# Side-chain swaps in a minibinder against a MarR-family regulator

The target is a DNA-binding transcriptional regulator of the MarR family, from Alphaproteobacteria.

Target sequence: MSILSPQNSIPDALPGPPFFGALLRVVWQHVRDRMLQAIHEAGFADFQEAHFAVFSFPLPDGMRPSELARQKRMSRQAVNYLLSQLEDLGYVERRAADGSDRRLVYLTPRGHEVVAAIFGCLRQLHEQWSKEVGKERFDDFVDVLKQLSTKAQEPTNR

Starting design, a 63-residue minibinder: DEARLARAARRFIRRFLEALKARGIKGSRDELFDFLANPFSPYARSERRRELYRDAIRSVLSE

Co-folded model of the target and the binder:
């Protein structure tokens, strides 16, 4: 968790609730900053924040760039640009899928090391915040986030 | 092609665990489930895919 500047305490919150959306944005940016720092400290200084937009690790059978563009709400050109950068840096590779003329994106061993740094960072951050705010309070917060995230992923139009 | 996907998932898990070990990190089974087979990933959107990852984690950890 970052230490706030002593010359300016935390800026005054807006009078009264309900600006939790801004709070979510601030907290999320801090998590991303911590992940990028951990990646750099692990020896991957050439990994850039912009690469988070397309860097993905959950698909052992490969990721289609067009599917990634749809899910991230980005143009295919922007996605392919960032994926090519990641490929040039050795974090991902593109290979033909079996029985397809389509090339899929996979993590390289170097890419797996980046994911491992993220895992370690997120575990440390979880432990740190759990201790600072109290384990039961933080567990409740995470449970609320899970409930809200589940609702947000439900289809609203069929 | 369930068998092919299962082998790919196990290979992925082994590489990830090797990367964790190289960093001195030991993740529990439940932590790996939460990180790799979480229901909020846009890439593992079906329960079938998530169970595939969980099966792979169980299999590799029992090796």
């Amino acid at each position: 968790m970052s230490i706030l500047s002593p010359q300016n305490s935390i800026p005054d919150a807006l009078p009264g609730p309900p600006f939790f959306g801004a709070l979510l944005r601030v907290v999320w940016q801090h998590v991303r900053d911590r992940m990028l720092q951990a990646i750099h400290e692990a020896g991957f200084a050439d990994f850039q924040e912009a690469h988070f937009a397309v860097f993905s690790f959950p698909l052992p059978d490969g990721m289609r760039p067009s599917e990634l563009a749809r899910q991230k709400r980005m143009s295919r050109q922007a996605v392919n640009y960032l994926l090519s950068q990641l490929e040039d840096l050795g974090y991902v590779e593109r290979r033909a899928a079996d029985g397809s003329d389509r090339r899929l994106v996979y993590l390289t061993p170097r890419g797996h090391e980046v994911v491992a740094a993220i895992f370690g960072c997120l575990r440390q951050l979880h432990e740190q915040w759990s201790k600072e705010v109290g384990k039961e309070r933080f567990d409740d917060f995470v449970d609320v986030l899970k409930q809200l995230s589940t609702k947000a992923q439900e289809p609203t139009n069929r | 092609d369930e068998a092919r996907l299962a082998r790919a998932a196990r290979r992925f898990i082994r590489r990830f665990l090797e990367a964790l070990k190289a960093r001195g990190i030991k993740g529990s089974r439940d932590e790996l489930f939460d990180f790799l087979a979480n229901p909020f990933s846009p890439y593992a959107r079906s329960e079938r895919r998530r169970e595939l990852y969980r099966d792979a984690i169980r299999s590799v950890l029992s090796e």

All structures and outcomes here are computed rather than measured, with each swap's effect inferred from how a structure prediction model scores the interface.

The binder has three helices. On helix 1, its F12 lies against target P60, L107 and H112, while its F16 and L20 cover a hydrophobic patch formed by target V115, A116 and F119. On helix 2, binder F35 joins that patch, and binder E31 forms a salt bridge with target R123. Helix 3 meets the target loop running from P58 to D61.

## Trial 1: A22K and R45K

Together, A22K and R45K are predicted to improve binding. On helix 1, binder A22 has no steady partner, whereas lysine forms a salt bridge with target E113. In a binder loop, R45 only grazes target Q71, while K45 pairs with target E67 despite the nearby target R70. Either charge pair may help. Both swaps carry forward as the running best.

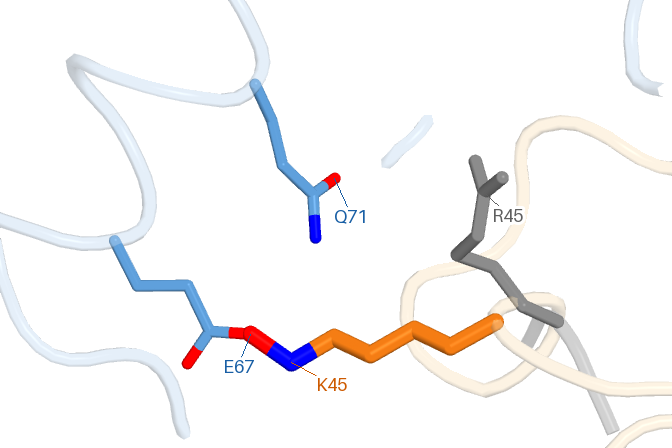
R45K with target E67 and Q71, showing the old side chain in gray, the new one in orange and target residues in blue. Throughout, dashed lines are the polar contacts of just the one model drawn; the description keeps to bonds found in a majority of the models.

## Trial 2: F16W and R23K

With F16W and R23K, both on helix 1, predicted affinity is far lower than for the running best. The tryptophan keeps target V115 and F119 and adds target A116. Binder R23 hydrogen-bonds to the backbone of target A42, rests on target F44 and pairs with target E113; lysine instead lies against target A116 and A117. This trial cannot separate the added bulk from the lost arginine contacts.

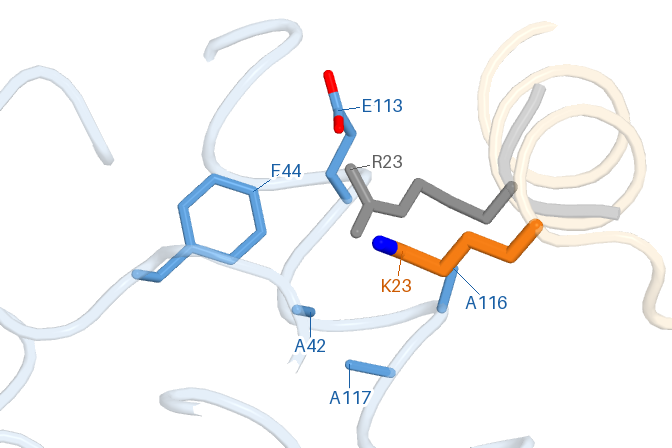
R23K beside target A42, F44, E113, A116 and A117.

## Trial 3: R11D and K26W

The pair R11D and K26W is inferior by the score. Binder R11, on helix 1, sits near the like-charged target R95, and aspartate removes that repulsion without finding a partner. Binder loop position 26 keeps its hydrogen bond to target R123, which uses the binder's backbone. The pose shifts, but the local contacts do not explain the decline.

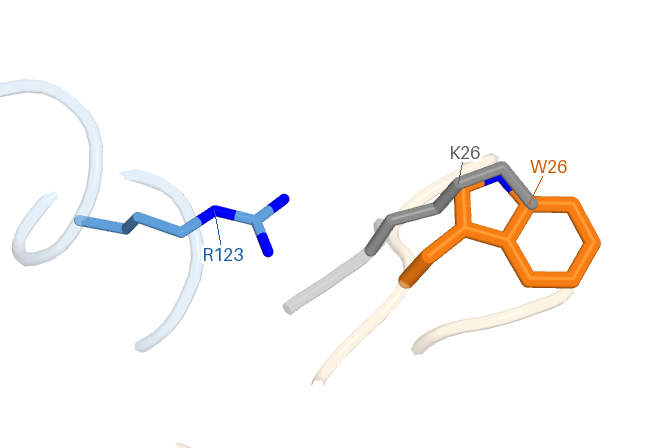
K26W next to target R123.

## Trial 4: A19N and R23N

Introducing A19N and R23N on helix 1 is predicted to be strongly deleterious. Binder A19 touches target H112 and E113, and asparagine retains only the latter. Binder N23 has no steady contact, probably because this short, neutral side chain cannot span the gap that arginine crosses.

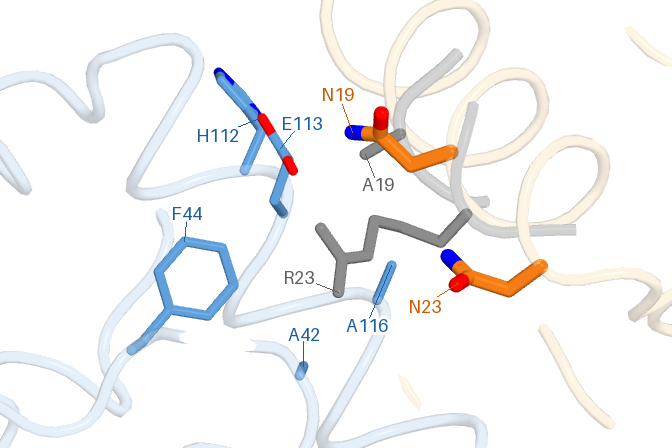
R23N and A19N among target A42, F44, H112, E113 and A116.

## Trial 5: R23S and K26P

Predicted affinity falls sharply with R23S and K26P. Serine merely brushes target E113 and A116, giving up the arginine's salt bridge and hydrogen bond. Proline preserves the backbone bond to target R123, although it may constrain the binder loop. Either swap could carry the cost.

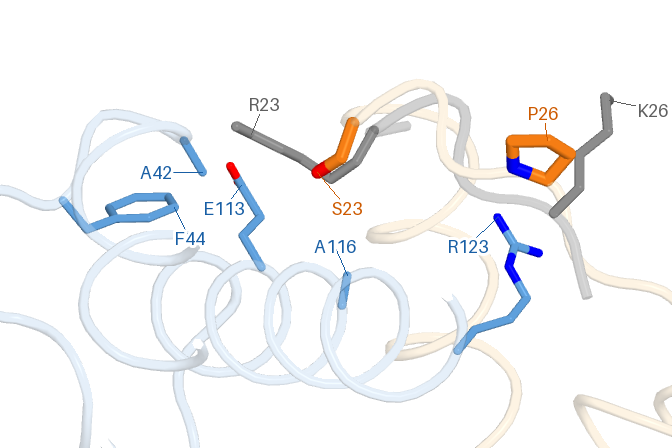
R23S and K26P with target A42, F44, E113, A116 and R123.

## Trial 6: F12T and S41M

F12T with S41M is predicted to impair binding greatly. In the running best, the F12 ring contacts target L59, D61 and H112; the smaller threonine instead touches target P60 and hydrogen-bonds to its backbone. On helix 2, binder S41 skims target P58, and methionine finds no steady partner. As the pose shifts, binder L20, I25 and E31 all leave target F119, suggesting that the damage spreads beyond the swapped sites.

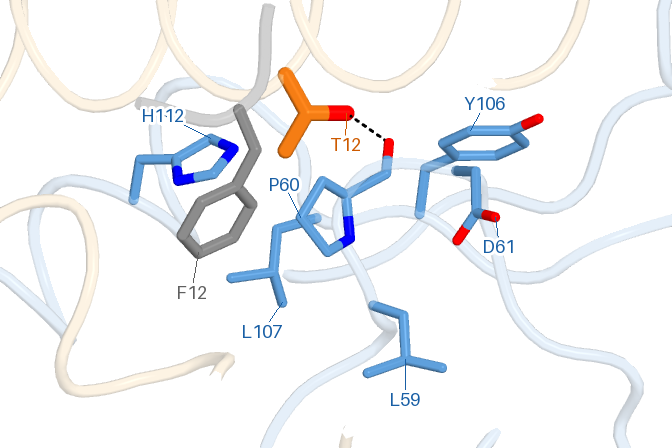
F12T amid target L59, P60, D61, L107 and H112.

## Trial 7: A19D and R23Y

The combination of A19D and R23Y is far inferior by the score. The model cannot place this variant with confidence, so its contacts are unknown. Both original binder residues touch target E113, so adding an acid there while removing a positive charge plausibly creates repulsion.

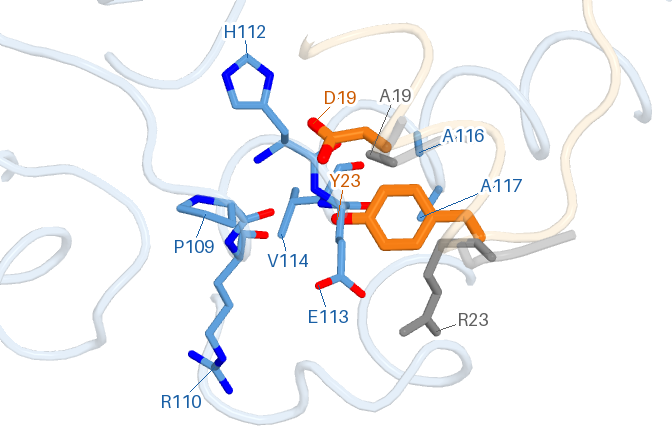
R23Y and A19D, with the variant laid onto the earlier design's pose, near target H112, E113 and A116.

## Trial 8: F35G

On its own, F35G is predicted to be highly deleterious. From helix 2, the binder's ring nestles among target F57, V115, I118, F119 and L122. Glycine makes only glancing contact with target F57 and P58, and the pose shifts. The likely cause is an emptied hydrophobic pocket, perhaps compounded by glycine's tendency to loosen a helix.

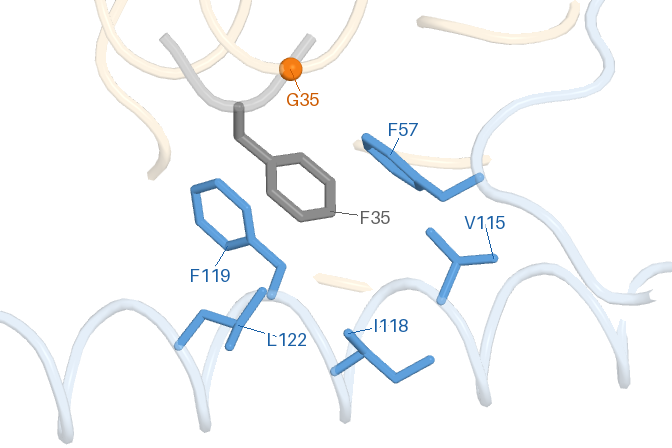
F35G among target F57, V115, I118, F119 and L122.

## Trial 9: F16Y

Predicted affinity is much lower with F16Y. Tyrosine meets target V115 and F119 as phenylalanine does, but the binder moves, and its R23 no longer lies snugly against target F44 and E113. The added hydroxyl may be too bulky or too polar for this nonpolar surface.

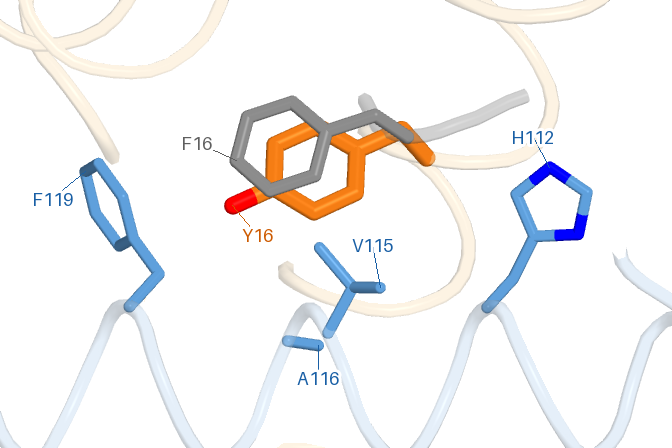
F16Y facing target H112, V115, A116 and F119.

## Trial 10: L20Y

The helix 1 swap L20Y is predicted to impair binding severely. Tyrosine keeps the leucine's contacts with target A116 and F119 and adds a hydrogen bond to target R123. However, binder I25 loses its hold on target A116 and F119. The larger ring may displace this neighbor, at a cost that the new bond does not repay.

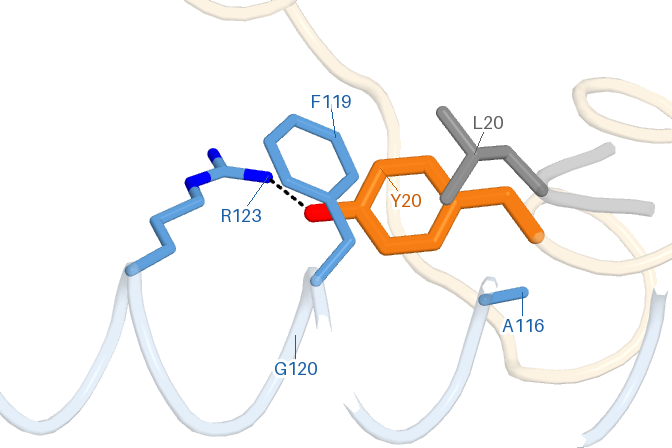
L20Y with target A116, F119, G120 and R123.

## Trial 11: F16W

F16W alone scores far below the running best. Tryptophan still touches target V115 and F119, yet the pose shifts, drawing binder R23 off target F44 and binder I25 off target A116. The swap is thus costly even without the R23K of trial 2. Since tyrosine also fares badly, the site seems to have little room beyond a phenylalanine.

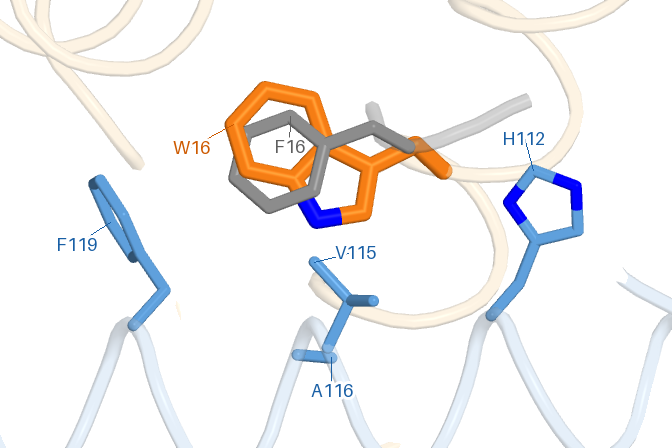
F16W against target H112, V115, A116 and F119.

## Trial 12: R23T and F40L

Pairing R23T with F40L lowers predicted affinity. Threonine holds none of the arginine's contacts with target A42, F44 and E113. On helix 2, binder F40 touches target F57 and Q153, whereas leucine touches target S149 and Q153. The lost polar bonds and the lost aromatic contact are both plausible causes.

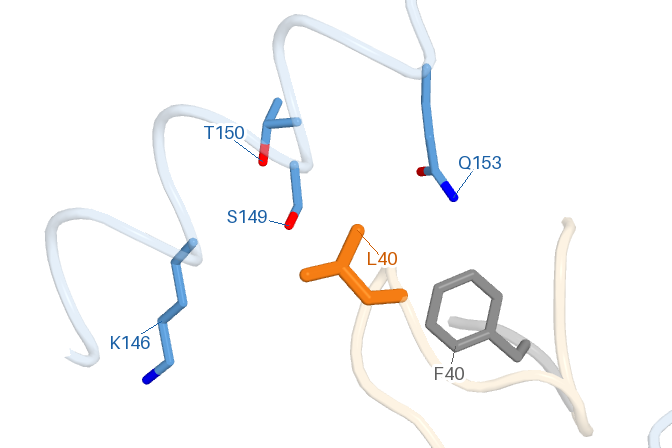
F40L, with the old binder laid onto the new pose, beside target K146, S149, T150 and Q153.

## Trial 13: R23Y and F35W

R23Y and F35W together are predicted to be very deleterious. Tyrosine reaches target A42 and E113, but offers the glutamate a hydrogen bond in place of a salt bridge. Tryptophan retains target I118, F119 and L122 while losing target F57 and V115, so a bigger ring does not appear to fill this pocket better.

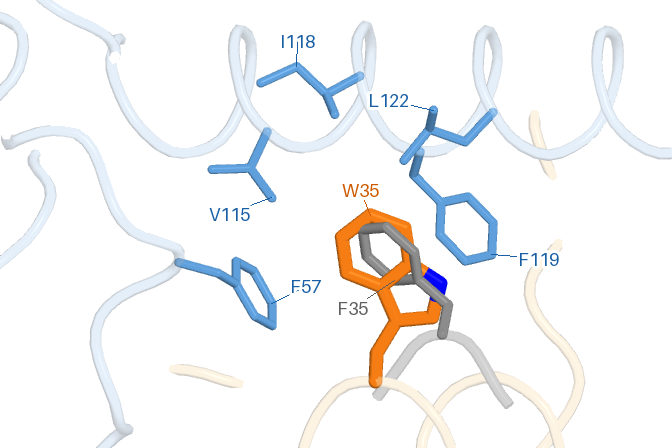
F35W with target F57, V115, I118, F119 and L122.

## Trial 14: L20F and E31D

By the score, the variant with L20F and E31D is greatly inferior. Phenylalanine keeps the leucine's partners, target A116 and F119, but binder F16 and L32 lose contact with the latter, perhaps through crowding like that suspected for L20Y. Binder D31 lacks the salt bridge to target R123, probably because aspartate is one carbon shorter than glutamate.

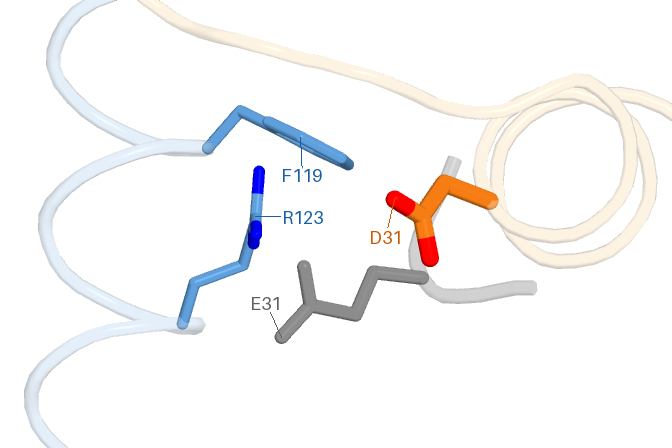
E31D near target F119 and R123.

## Trial 15: R23F and K26L

The swaps R23F and K26L are predicted to impair binding. Phenylalanine covers target A42, F44, E113 and A116, but cannot supply the arginine's hydrogen bond or salt bridge. Leucine keeps the backbone bond to target R123. Surface coverage may be insufficient at binder position 23, though the loop swap could also contribute.

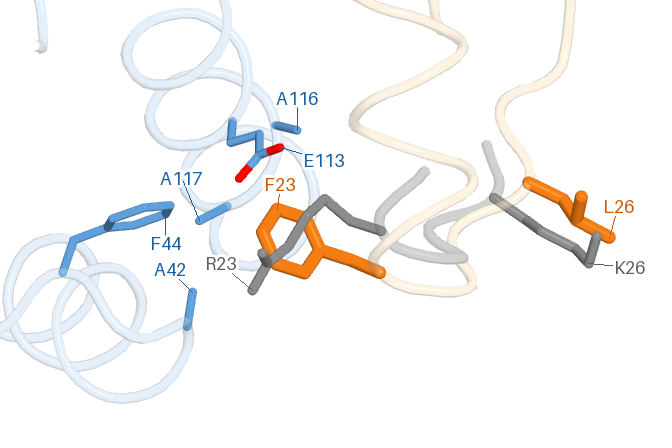
R23F and K26L, shown with target A42, F44, E113, A116 and A117.

## Trial 16: P42E

P42E, on helix 2, is predicted to be beneficial. The proline lies against target P58 and M63, while glutamate forms a salt bridge with target K72. The pose adjusts, bringing binder F12 onto target P60 and L107. The gain may come from the charge pair, from freeing the backbone of proline, or both. P42E joins A22K and R45K in the running best.

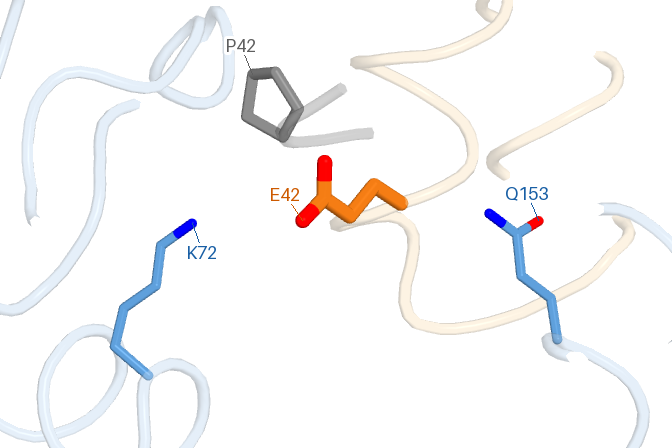
P42E, with the old binder laid onto the new pose, alongside target K72 and Q153.

## Trial 17: A8N and P39G

Predicted affinity is higher with A8N and P39G. On helix 1, binder position 8 trades contact with target P60 for target D61. On helix 2, binder P39 rests on target F57, whereas glycine only grazes target F57 and P58. Target D61 also gains contact with binder F12 and switches its salt bridge from binder R49 to binder R11. This rearrangement may explain the gain, but neither swap can be credited alone. Both carry forward.

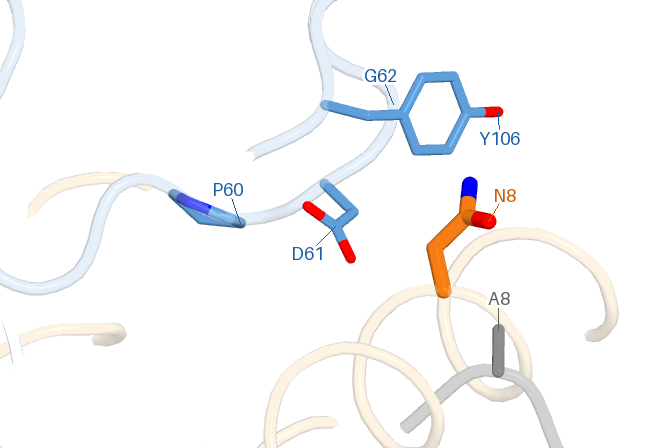
A8N beside target P60, D61, G62 and Y106.

## The best design and what the target wants

The overall best carries A8N, A22K, P39G, P42E and R45K. It is far superior to the starting design by the score, and its interface is predicted with confidence.

Final sequence: DEARLARNARRFIRRFLEALKKRGIKGSRDELFDFLANGFSEYAKSERRRELYRDAIRSVLSE

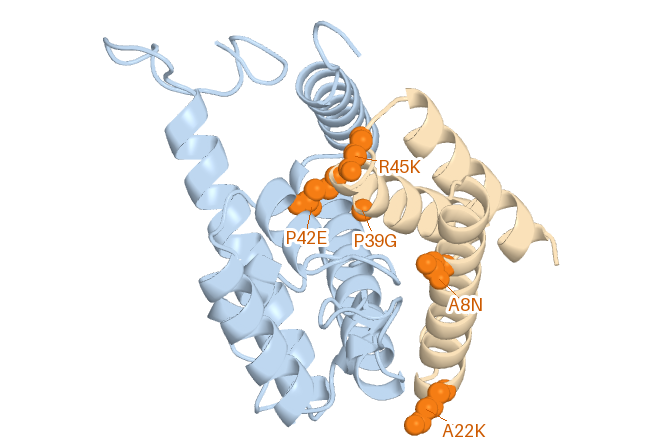
The whole final complex, with the target in pale blue, the binder in pale orange and side chains that differ from the start as orange spheres.

The predictions favor a closely fitted hydrophobic core against the target helix bearing V115, A116, I118, F119 and L122. Single swaps support phenylalanine at binder positions 16 and 35 and leucine at 20. Binder F12, between the target's P58–D61 loop and H112, also appears important, on the evidence of a paired swap.

Around that core, they favor long side chains of complementary charge: binder K22 and R23 for target E113, binder E31 for target R123, binder E42 for target K72, and binder K45 for target E67. Every variant lacking binder R23 scores lower, although each includes a second swap. Binder N8 and G39 are favored as a pair.

The changes to avoid are larger rings at binder positions 16 and 20, removal of the ring at 35, and probably tryptophan at 35, polar replacements for the alanine at 19, or a shorter acid at 31. An extra hydrogen bond is no assurance of better predicted binding when it unsettles the fit around target F119.